The target is the PepSY domain-containing protein of Geodermatophilus pulveris.

Target sequence (residues cited without a prefix): MQVGRDHALRIAREDALTAYRDLDAYDVTCEMQGEGWKIDYTPKDQRARGGGPHYVISGDSGDIVSKRYEQ

Starting antibody Fv (heavy chain H: and light chain L:, each numbered sequentially): VH: QVQLQQSGAELVKPGASVKLSCTPSGFTYPIYQVQWVKQRPEQGLEWIGRIYLGIGFIKYDPKFQGKATITADTSSNTAYLQLSSLTSEDTAVYYCASKLSSLTLSIAMHYWGQGTTVTVSS VL: DIEMTQSPSSLGVSVGEKVTMSCKSSQNLLLKFNGKNALAWYQQKPGQSPKLLIYWASTRYSGVPDRFTGTGSGTDFTLTISSVKAEDLAVYYCQQGRIVPKTFGAGTKLELK

Folding the sequences together gives this model.
Amino acid sequence: MQVGRDHALRIAREDALTAYRDLDAYDVTCEMQGEGWKIDYTPKDQRARGGGPHYVISGDSGDIVSKRYEQ
Amino acid sequence: QVQLQQSGAELVKPGASVKLSCTPSGFTYPIYQVQWVKQRPEQGLEWIGRIYLGIGFIKYDPKFQGKATITADTSSNTAYLQLSSLTSEDTAVYYCASKLSSLTLSIAMHYWGQGTTVTVSS
Amino acid sequence: DIEMTQSPSSLGVSVGEKVTMSCKSSQNLLLKFNGKNALAWYQQKPGQSPKLLIYWASTRYSGVPDRFTGTGSGTDFTLTISSVKAEDLAVYYCQQGRIVPKTFGAGTKLELK
């Protein structure tokens, strides 16, 4: 069984909470690209400086295979 | 120095159950996942499964479903492996392992516990 | 499941000798989204837990000596020790990380002659 969209989003959120205090300040998108879930947190306030975290999580393994913070 | 501390050796009878623990030591932040690996004497390594501790998401190798139960206590950042209906085939060293934190991305296991020897004897 | 095959099962060598060992996967380990092979190598010395040597097929983990080199792609991978030291006595395991369940090769045991 591969890792589904909802589990990928939960994995990303748990990681993001180690570095970001208020995830409610962000909109979250999740799209399958190839074998990976691409997850992007984008500030709701367009005037915010910096951005949210970004992930690629393998749908086949559940590993975070790409991660970038924008604080 | 960071390490994963595992519970002590177990000598148990066939048919019994055992519960092993794995607790981080020396980490500056909580570990977010734990994987369990079985190694029989002079044999290779077998992946049992993985838990994402904060969300309780568990994946097992189908070979271990029904044999192994992985749980966690998020308040203590401790993972557990319970083995049921023990037979001689369960005699092995059991390792917990975790991935390096957010600083390095990887598909590998960076930290390994010292291993827990389980001996099932008649 | 992805099957991992290592050869040889054991190897006798002298200190200073160059050593190579093979790991083959039953499926391609190249990940499209990053162009990297989901393959790791571990060293396990007698009485010790495994230690990570190499991940992404060719990236040395922190603190791993330069004499350890991982190469290969797709389904064929090699671990090379350019000049063996006595402390390299161990069993070496490869591991695929492309899909769960994660799987290991049976190991190559390195022994001194």
């Amino acid at each position: 069984m591969q890792v589904g969209r909802d589990h990928a989003l939960r994995i990303a959120r748990e990681d993001a909470l180690t570095a970001y205090r208020d995830l409610d300040a962000y909109d979250v998108t999740c799209e399958m690209q190839g074998e990976g879930w691409k997850i992007d947190y984008t500030p709701k306030d367009q005037r915010a400086r910096g951005g949210g975290p970004h992930y690629v999580i393998s749908g086949d393994s559940g590993d975070i295979v790409s991660k970038r913070y924008e604080q | 120095q960071v390490q994963l501390q595992q519970s002590g050796a177990e000598l148990v009878k066939p048919g019994a159950s055992v519960k092993l623990s794995c607790t981080p030591s020396g980490f500056t932040y909580p570990i977010y996942q734990v994987q369990w690996v079985k190694q029989r004497p002079e044999q290779g390594l077998e992946w049992i499964g993985r838990i994402y501790l904060g969300i309780g998401f568990i994946k097992y190798d189908p070979k271990f479903q029904g044999k192994a139960t992985i749980t966690a206590d998020t308040s203590s950042n401790t993972a557990y492996l319970q083995l049921s209906s023990l037979t001689s085939e369960d005699t092995a060293v059991y390792y917990c392992a975790s991935k390096l934190s957010s600083l390095t991305l990887s598909i590998a296991m960076h930290y390994w516990g010292q291993g827990t020897t389980v001996t099932v004897s008649s | 499941d992805i099957e991992m095959t290592q050869s040889p099962s054991s190897l006798g060598v002298s200190v200073g000798e160059k050593v190579t060992m093979s790991c083959k996967s039953s499926q391609n380990l190249l990940l499209k989204f990053n162009g990297k092979n989901a393959l790791a190598w571990y060293q396990q010395k007698p009485g010790q837990s495994p230690k990570l040597l190499i991940y992404w097929a060719s990236t040395r983990y922190s603190g791993v000596p330069d004499r350890f080199t991982g190469t290969g792609s797709g389904t064929d991978f090699t671990l090379t020790i350019s000049s063996v030291k006595a402390e390299d006595l161990a069993v070496y395991y490869c591991q695929q990380g492309r899909i769960v369940p994660k799987t290991f090769g049976a190991g190559t045991k390195l022994e001194l002659k």

All structures are computed, and each reported effect rests on a model's assessment of the interface rather than on measurement.

## Variant 1: H:F57I

In the predictions, H:F57I appears to compromise binding, and the starting design is retained. In CDR-H2, the phenylalanine lies against target V3 and H7, whereas isoleucine meets H7 and R10. The smaller, branched side chain gives up V3, and the new contact seemingly does not compensate.

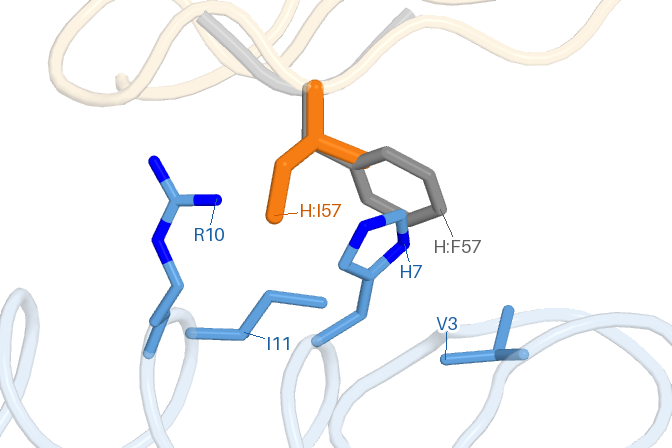
H:F57I with target V3, H7, R10 and I11, showing the old side chain in gray, the new one in orange and target residues in blue. In every panel, a dashed line is a polar contact in that particular model; a bond that most other predictions lack is treated as absent in the text.

## Variant 2: H:Y52S

For predicted binding, H:Y52S is strongly detrimental, and it is discarded. This CDR-H2 tyrosine rests against target I11 and hydrogen-bonds to the backbone of G62. Serine keeps a hydroxyl but is probably too short to do both jobs, although the variant yields no reliable pose in which to check this.

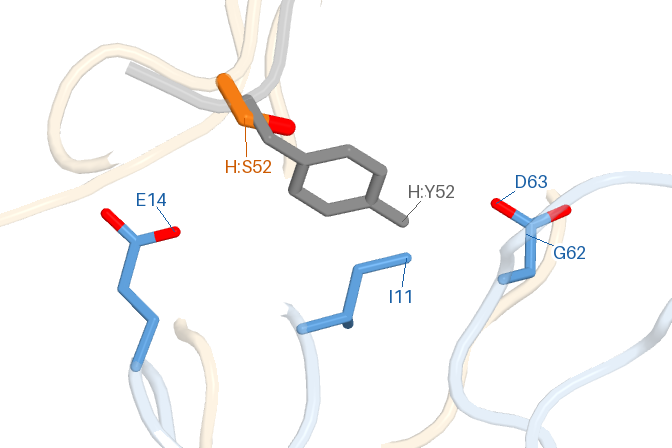
H:Y52S with target I11, E14, G62 and D63.

## Variant 3: H:Y52V

Modelled affinity with H:Y52V is severely compromised, so the tyrosine stays. Again the complex is too uncertain to interpret. Valine is nonpolar but lacks both the reach of the ring and a hydroxyl for target G62, which suggests that hydrophobicity alone is insufficient here.

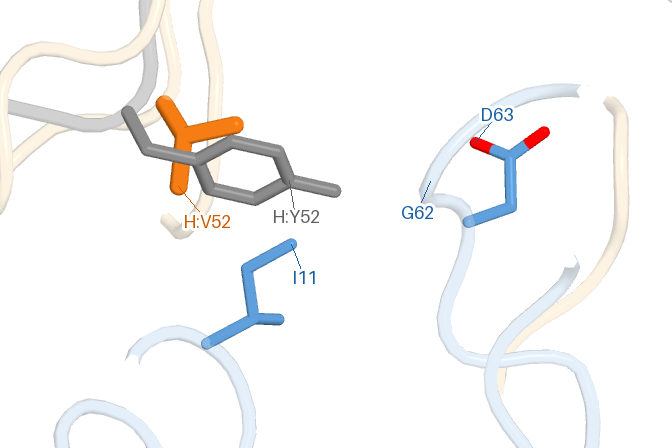
H:Y52V with target I11, G62 and D63.

## Variant 4: H:L105P

H:L105P is predicted to boost binding and gives the best design so far. Leucine at this CDR-H3 position contacts target S66 and K67, while proline covers the whole stretch from I64 to K67. Its ring restricts the backbone and may hold the loop snugly against this segment.

Elsewhere, H:R50 gains a contact with target G62 and a salt bridge to D63, while H:K99 loses its own bridge to D63. This rearrangement may also contribute.

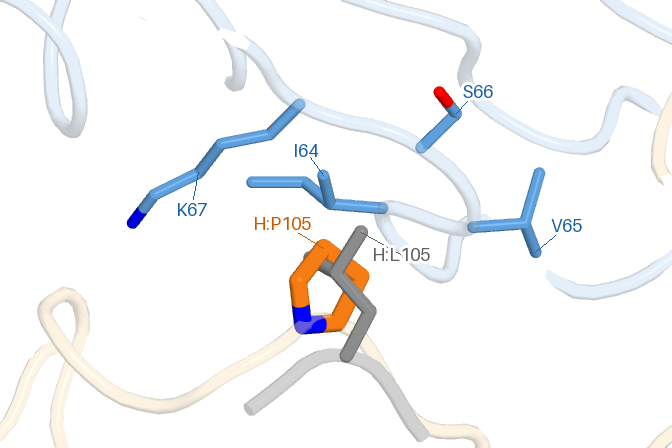
H:L105P with target I64, V65, S66 and K67.

## Variant 5: H:F57S

For computed binding, H:F57S is highly detrimental, and it is not kept. In the best design so far, the phenylalanine touches target V3, H7 and I11. Serine retains only H7, to which it forms a hydrogen bond.

H:R50 also loses its G62 contact and D63 salt bridge, and the H:I55 backbone loses its hydrogen bond to R10. New interactions appear between H:Q33 and D63, H:Y52 and G62, and L:L31 and E35, but they apparently cannot offset these losses and the uncovering of a nonpolar patch.

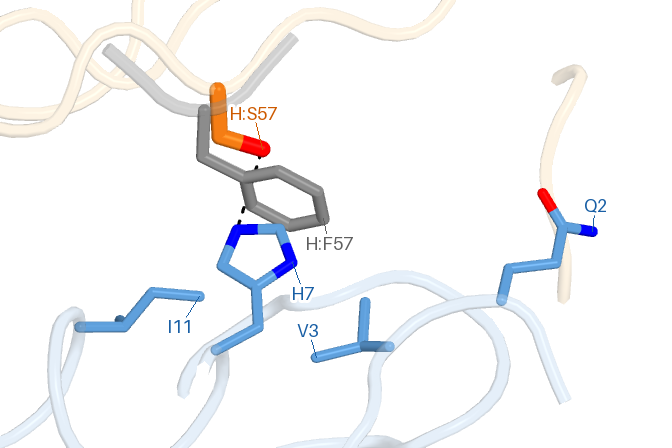
H:F57S with target Q2, V3, H7 and I11.

## Variant 6: H:F57I

Predicted affinity with H:F57I, now alongside H:P105, is compromised, and phenylalanine remains. Isoleucine keeps target H7 but trades V3 and I11 for R10. The penalty is smaller than with serine, plausibly because isoleucine preserves some nonpolar bulk against the helix.

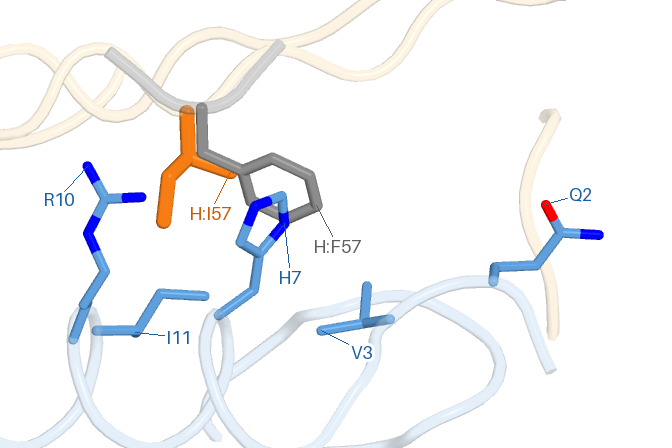
H:F57I with target Q2, V3, H7, R10 and I11.

## Variant 7: L:W56Y

In the model, L:W56Y appears to weaken binding, and it is set aside. The CDR-L2 tryptophan sits against target V65, which tyrosine only grazes. A single ring probably covers this hydrophobic strand residue less well than the broader indole. A hydrogen bond between H:K59 and target Q2 also disappears.

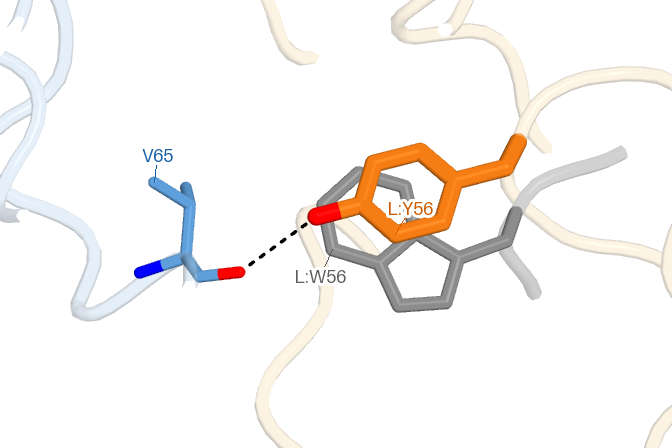
L:W56Y with target V65.

## Variant 8: H:G54Y

For predicted binding, H:G54Y is beneficial, and it joins H:L105P in the best design so far. Glycine and tyrosine at this CDR-H2 position both make only marginal contact with target E14, so the local contacts do not explain the gain. H:Y32 newly meets target T18, which leaves open an indirect effect on how the loops sit.

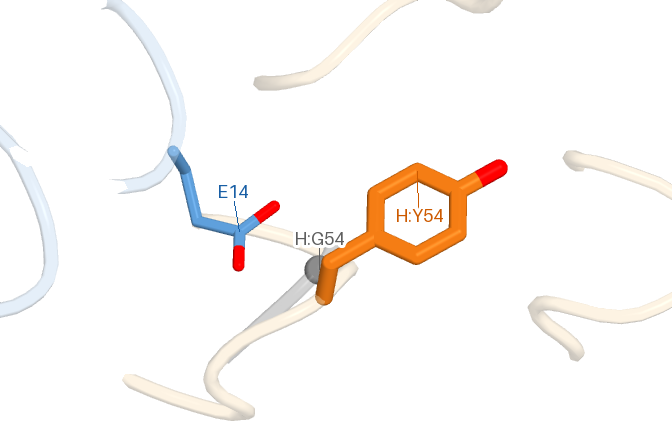
H:G54Y with target E14.

## Variant 9: H:F57I

Computed affinity with H:F57I, this time in the presence of H:Y54, is again compromised, and the mutation is dropped. Isoleucine now retains target H7 and I11 and adds R10, yet still misses V3. Every replacement tried here loses V3, which points to the reach of the aromatic ring as its likely advantage.

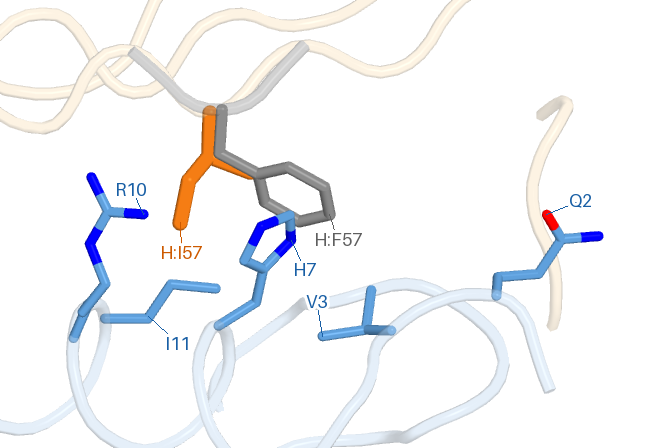
H:F57I with target Q2, V3, H7, R10 and I11.

## Variant 10: L:I99T

L:I99T appears neutral for predicted binding and is not carried forward. Both side chains at this CDR-L3 position lie against target D60, and threonine adds a hydrogen bond to its backbone. Such a bond may bring little net benefit when it merely replaces bonds to water.

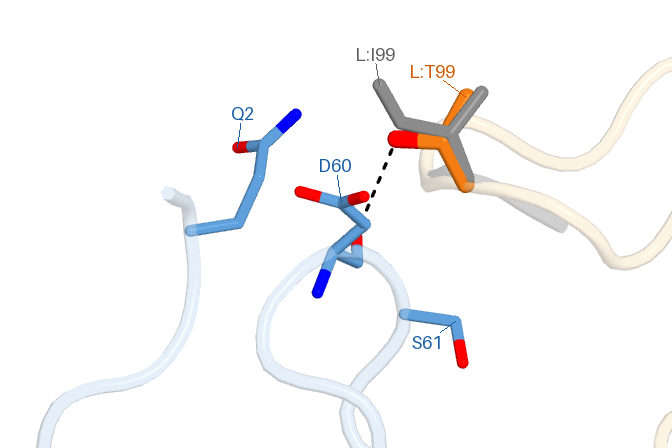
L:I99T with target Q2, D60 and S61.

## Variant 11: H:Y32L

For modelled binding, H:Y32L is beneficial, and it enters the best design so far. In CDR-H1, the tyrosine contacts target T18, whereas leucine lies against D15. H:Y54 now settles onto target E14, while L:N34 loses a hydrogen bond to the backbone of V65.

Leucine offers no charge complementarity to an aspartate, so a better steric fit along the helix is the more plausible explanation. The smaller side chain may allow H:Y54 to approach more closely.

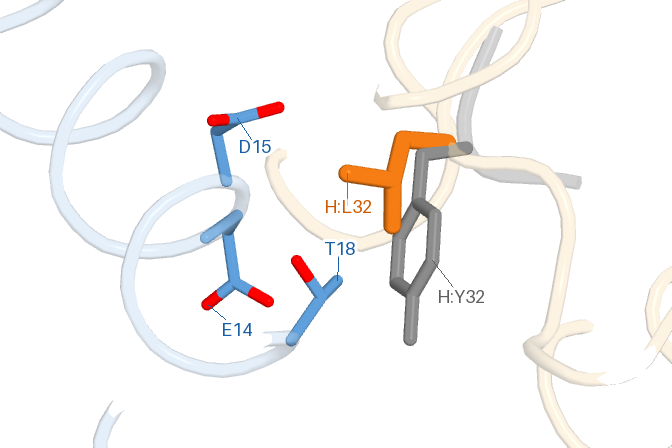
H:Y32L with target E14, D15 and T18.

## Variant 12: H:Y52S

Expected affinity with H:Y52S is severely compromised in this background too, and tyrosine is retained. Serine loses both the contact with target I11 and the hydrogen bond to the G62 backbone, and merely brushes E14.

The disturbance spreads: H:R50 leaves G62, H:F57 leaves I11, and H:S101 loses its hydrogen bond to D15. New contacts of H:P30 with T18 and H:L32 with E14 do not rescue the variant. The tyrosine thus seems to help position the surrounding interface as well as making its own contacts.

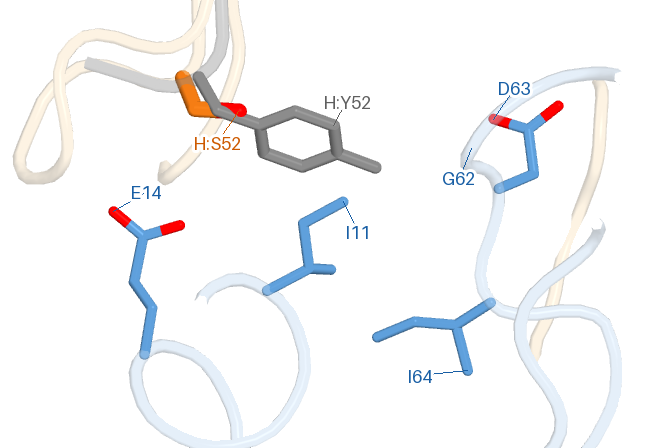
H:Y52S with target I11, E14, G62, D63 and I64.

## Variant 13: H:L103I

In the predictions, H:L103I appears neutral, and leucine is kept. Either isomer at this CDR-H3 position only skims target K67, so moving the branch point presumably changes little that the target encounters.

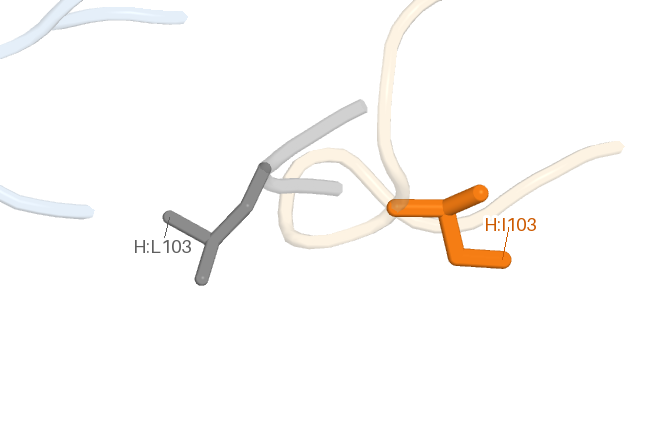
H:L103I, with the old binder overlaid on the new pose and no target residue near enough to draw.

## Variant 14: H:L103Q

For computed binding, H:L103Q is neutral, and the best design so far stands. Glutamine has the same glancing contact with target K67 as leucine. Its amide gains no hydrogen bond to the target, consistent with a position at the rim of the interface.

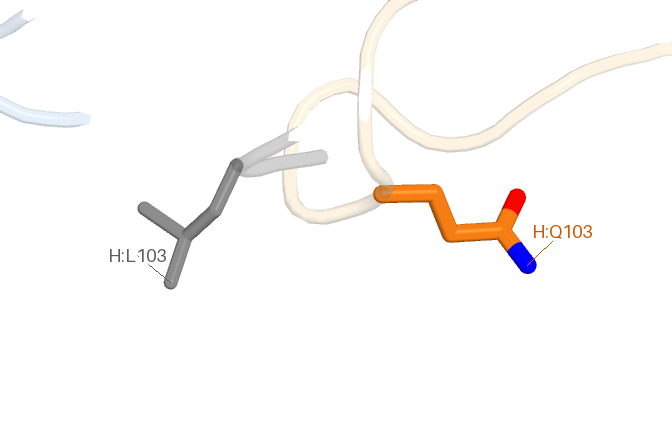
H:L103Q, with the old binder superimposed on the new pose and no target residue within drawing range.

## Variant 15: H:L103D

Predicted affinity with H:L103D is essentially unaltered, and the mutation is not adopted. Aspartate could in principle pair with target K67, which leucine grazes, but it makes no persistent target contact. H:S101 gains a hydrogen bond to K67 without evident benefit. A nearby opposite charge therefore does not guarantee a salt bridge.

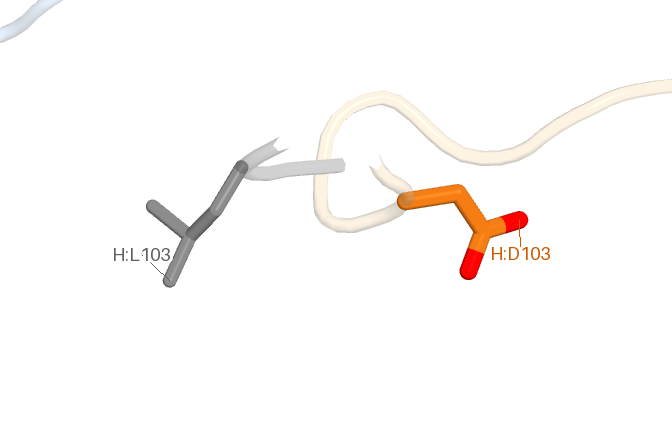
H:L103D, with the old binder overlaid on the new pose and no target residue close enough to show.

## The resulting design

The best design overall combines H:L105P, H:G54Y and H:Y32L. It is predicted to bind far better than the starting antibody, and its interface is modelled with confidence.

Final sequence: VH: QVQLQQSGAELVKPGASVKLSCTPSGFTYPILQVQWVKQRPEQGLEWIGRIYLYIGFIKYDPKFQGKATITADTSSNTAYLQLSSLTSEDTAVYYCASKLSSLTPSIAMHYWGQGTTVTVSS VL: DIEMTQSPSSLGVSVGEKVTMSCKSSQNLLLKFNGKNALAWYQQKPGQSPKLLIYWASTRYSGVPDRFTGTGSGTDFTLTISSVKAEDLAVYYCQQGRIVPKTFGAGTKLELK

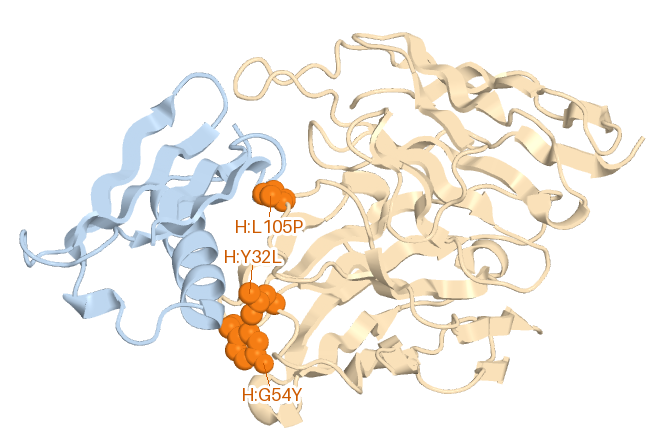
The final complex, with the target in pale blue, the binder in pale orange and the side chains introduced by H:Y32L, H:G54Y and H:L105P as orange spheres.

## What the target asks of a binder

The predictions favor, above all, aromatic side chains in CDR-H2: H:Y52 links target I11 to the G62 backbone, and H:F57 spans V3, H7 and I11. Along target I64 to K67, they favor the compact H:P105, with the broad ring of L:W56 over V65. Beside the helix, H:Y54 at E14 and H:L32 at D15 are preferred, although leucine is examined only with that tyrosine present.

Positive side chains meet the target's acidic residues in the final model, with H:R50 and L:K102 bridging to D63 and L:R98 to E35. H:K59 hydrogen-bonds to Q2, and H:S101 to D15 and T18. No variant tests these positions directly.

The predictions tolerate threonine at L:99 and nonpolar, polar or acidic residues at H:103. They disfavor smaller, nonaromatic residues at H:52 and H:57, and tyrosine at L:56. Overall, they favor preserving close coverage of target V3, I11 and V65 over adding an isolated hydrogen bond or a peripheral charge.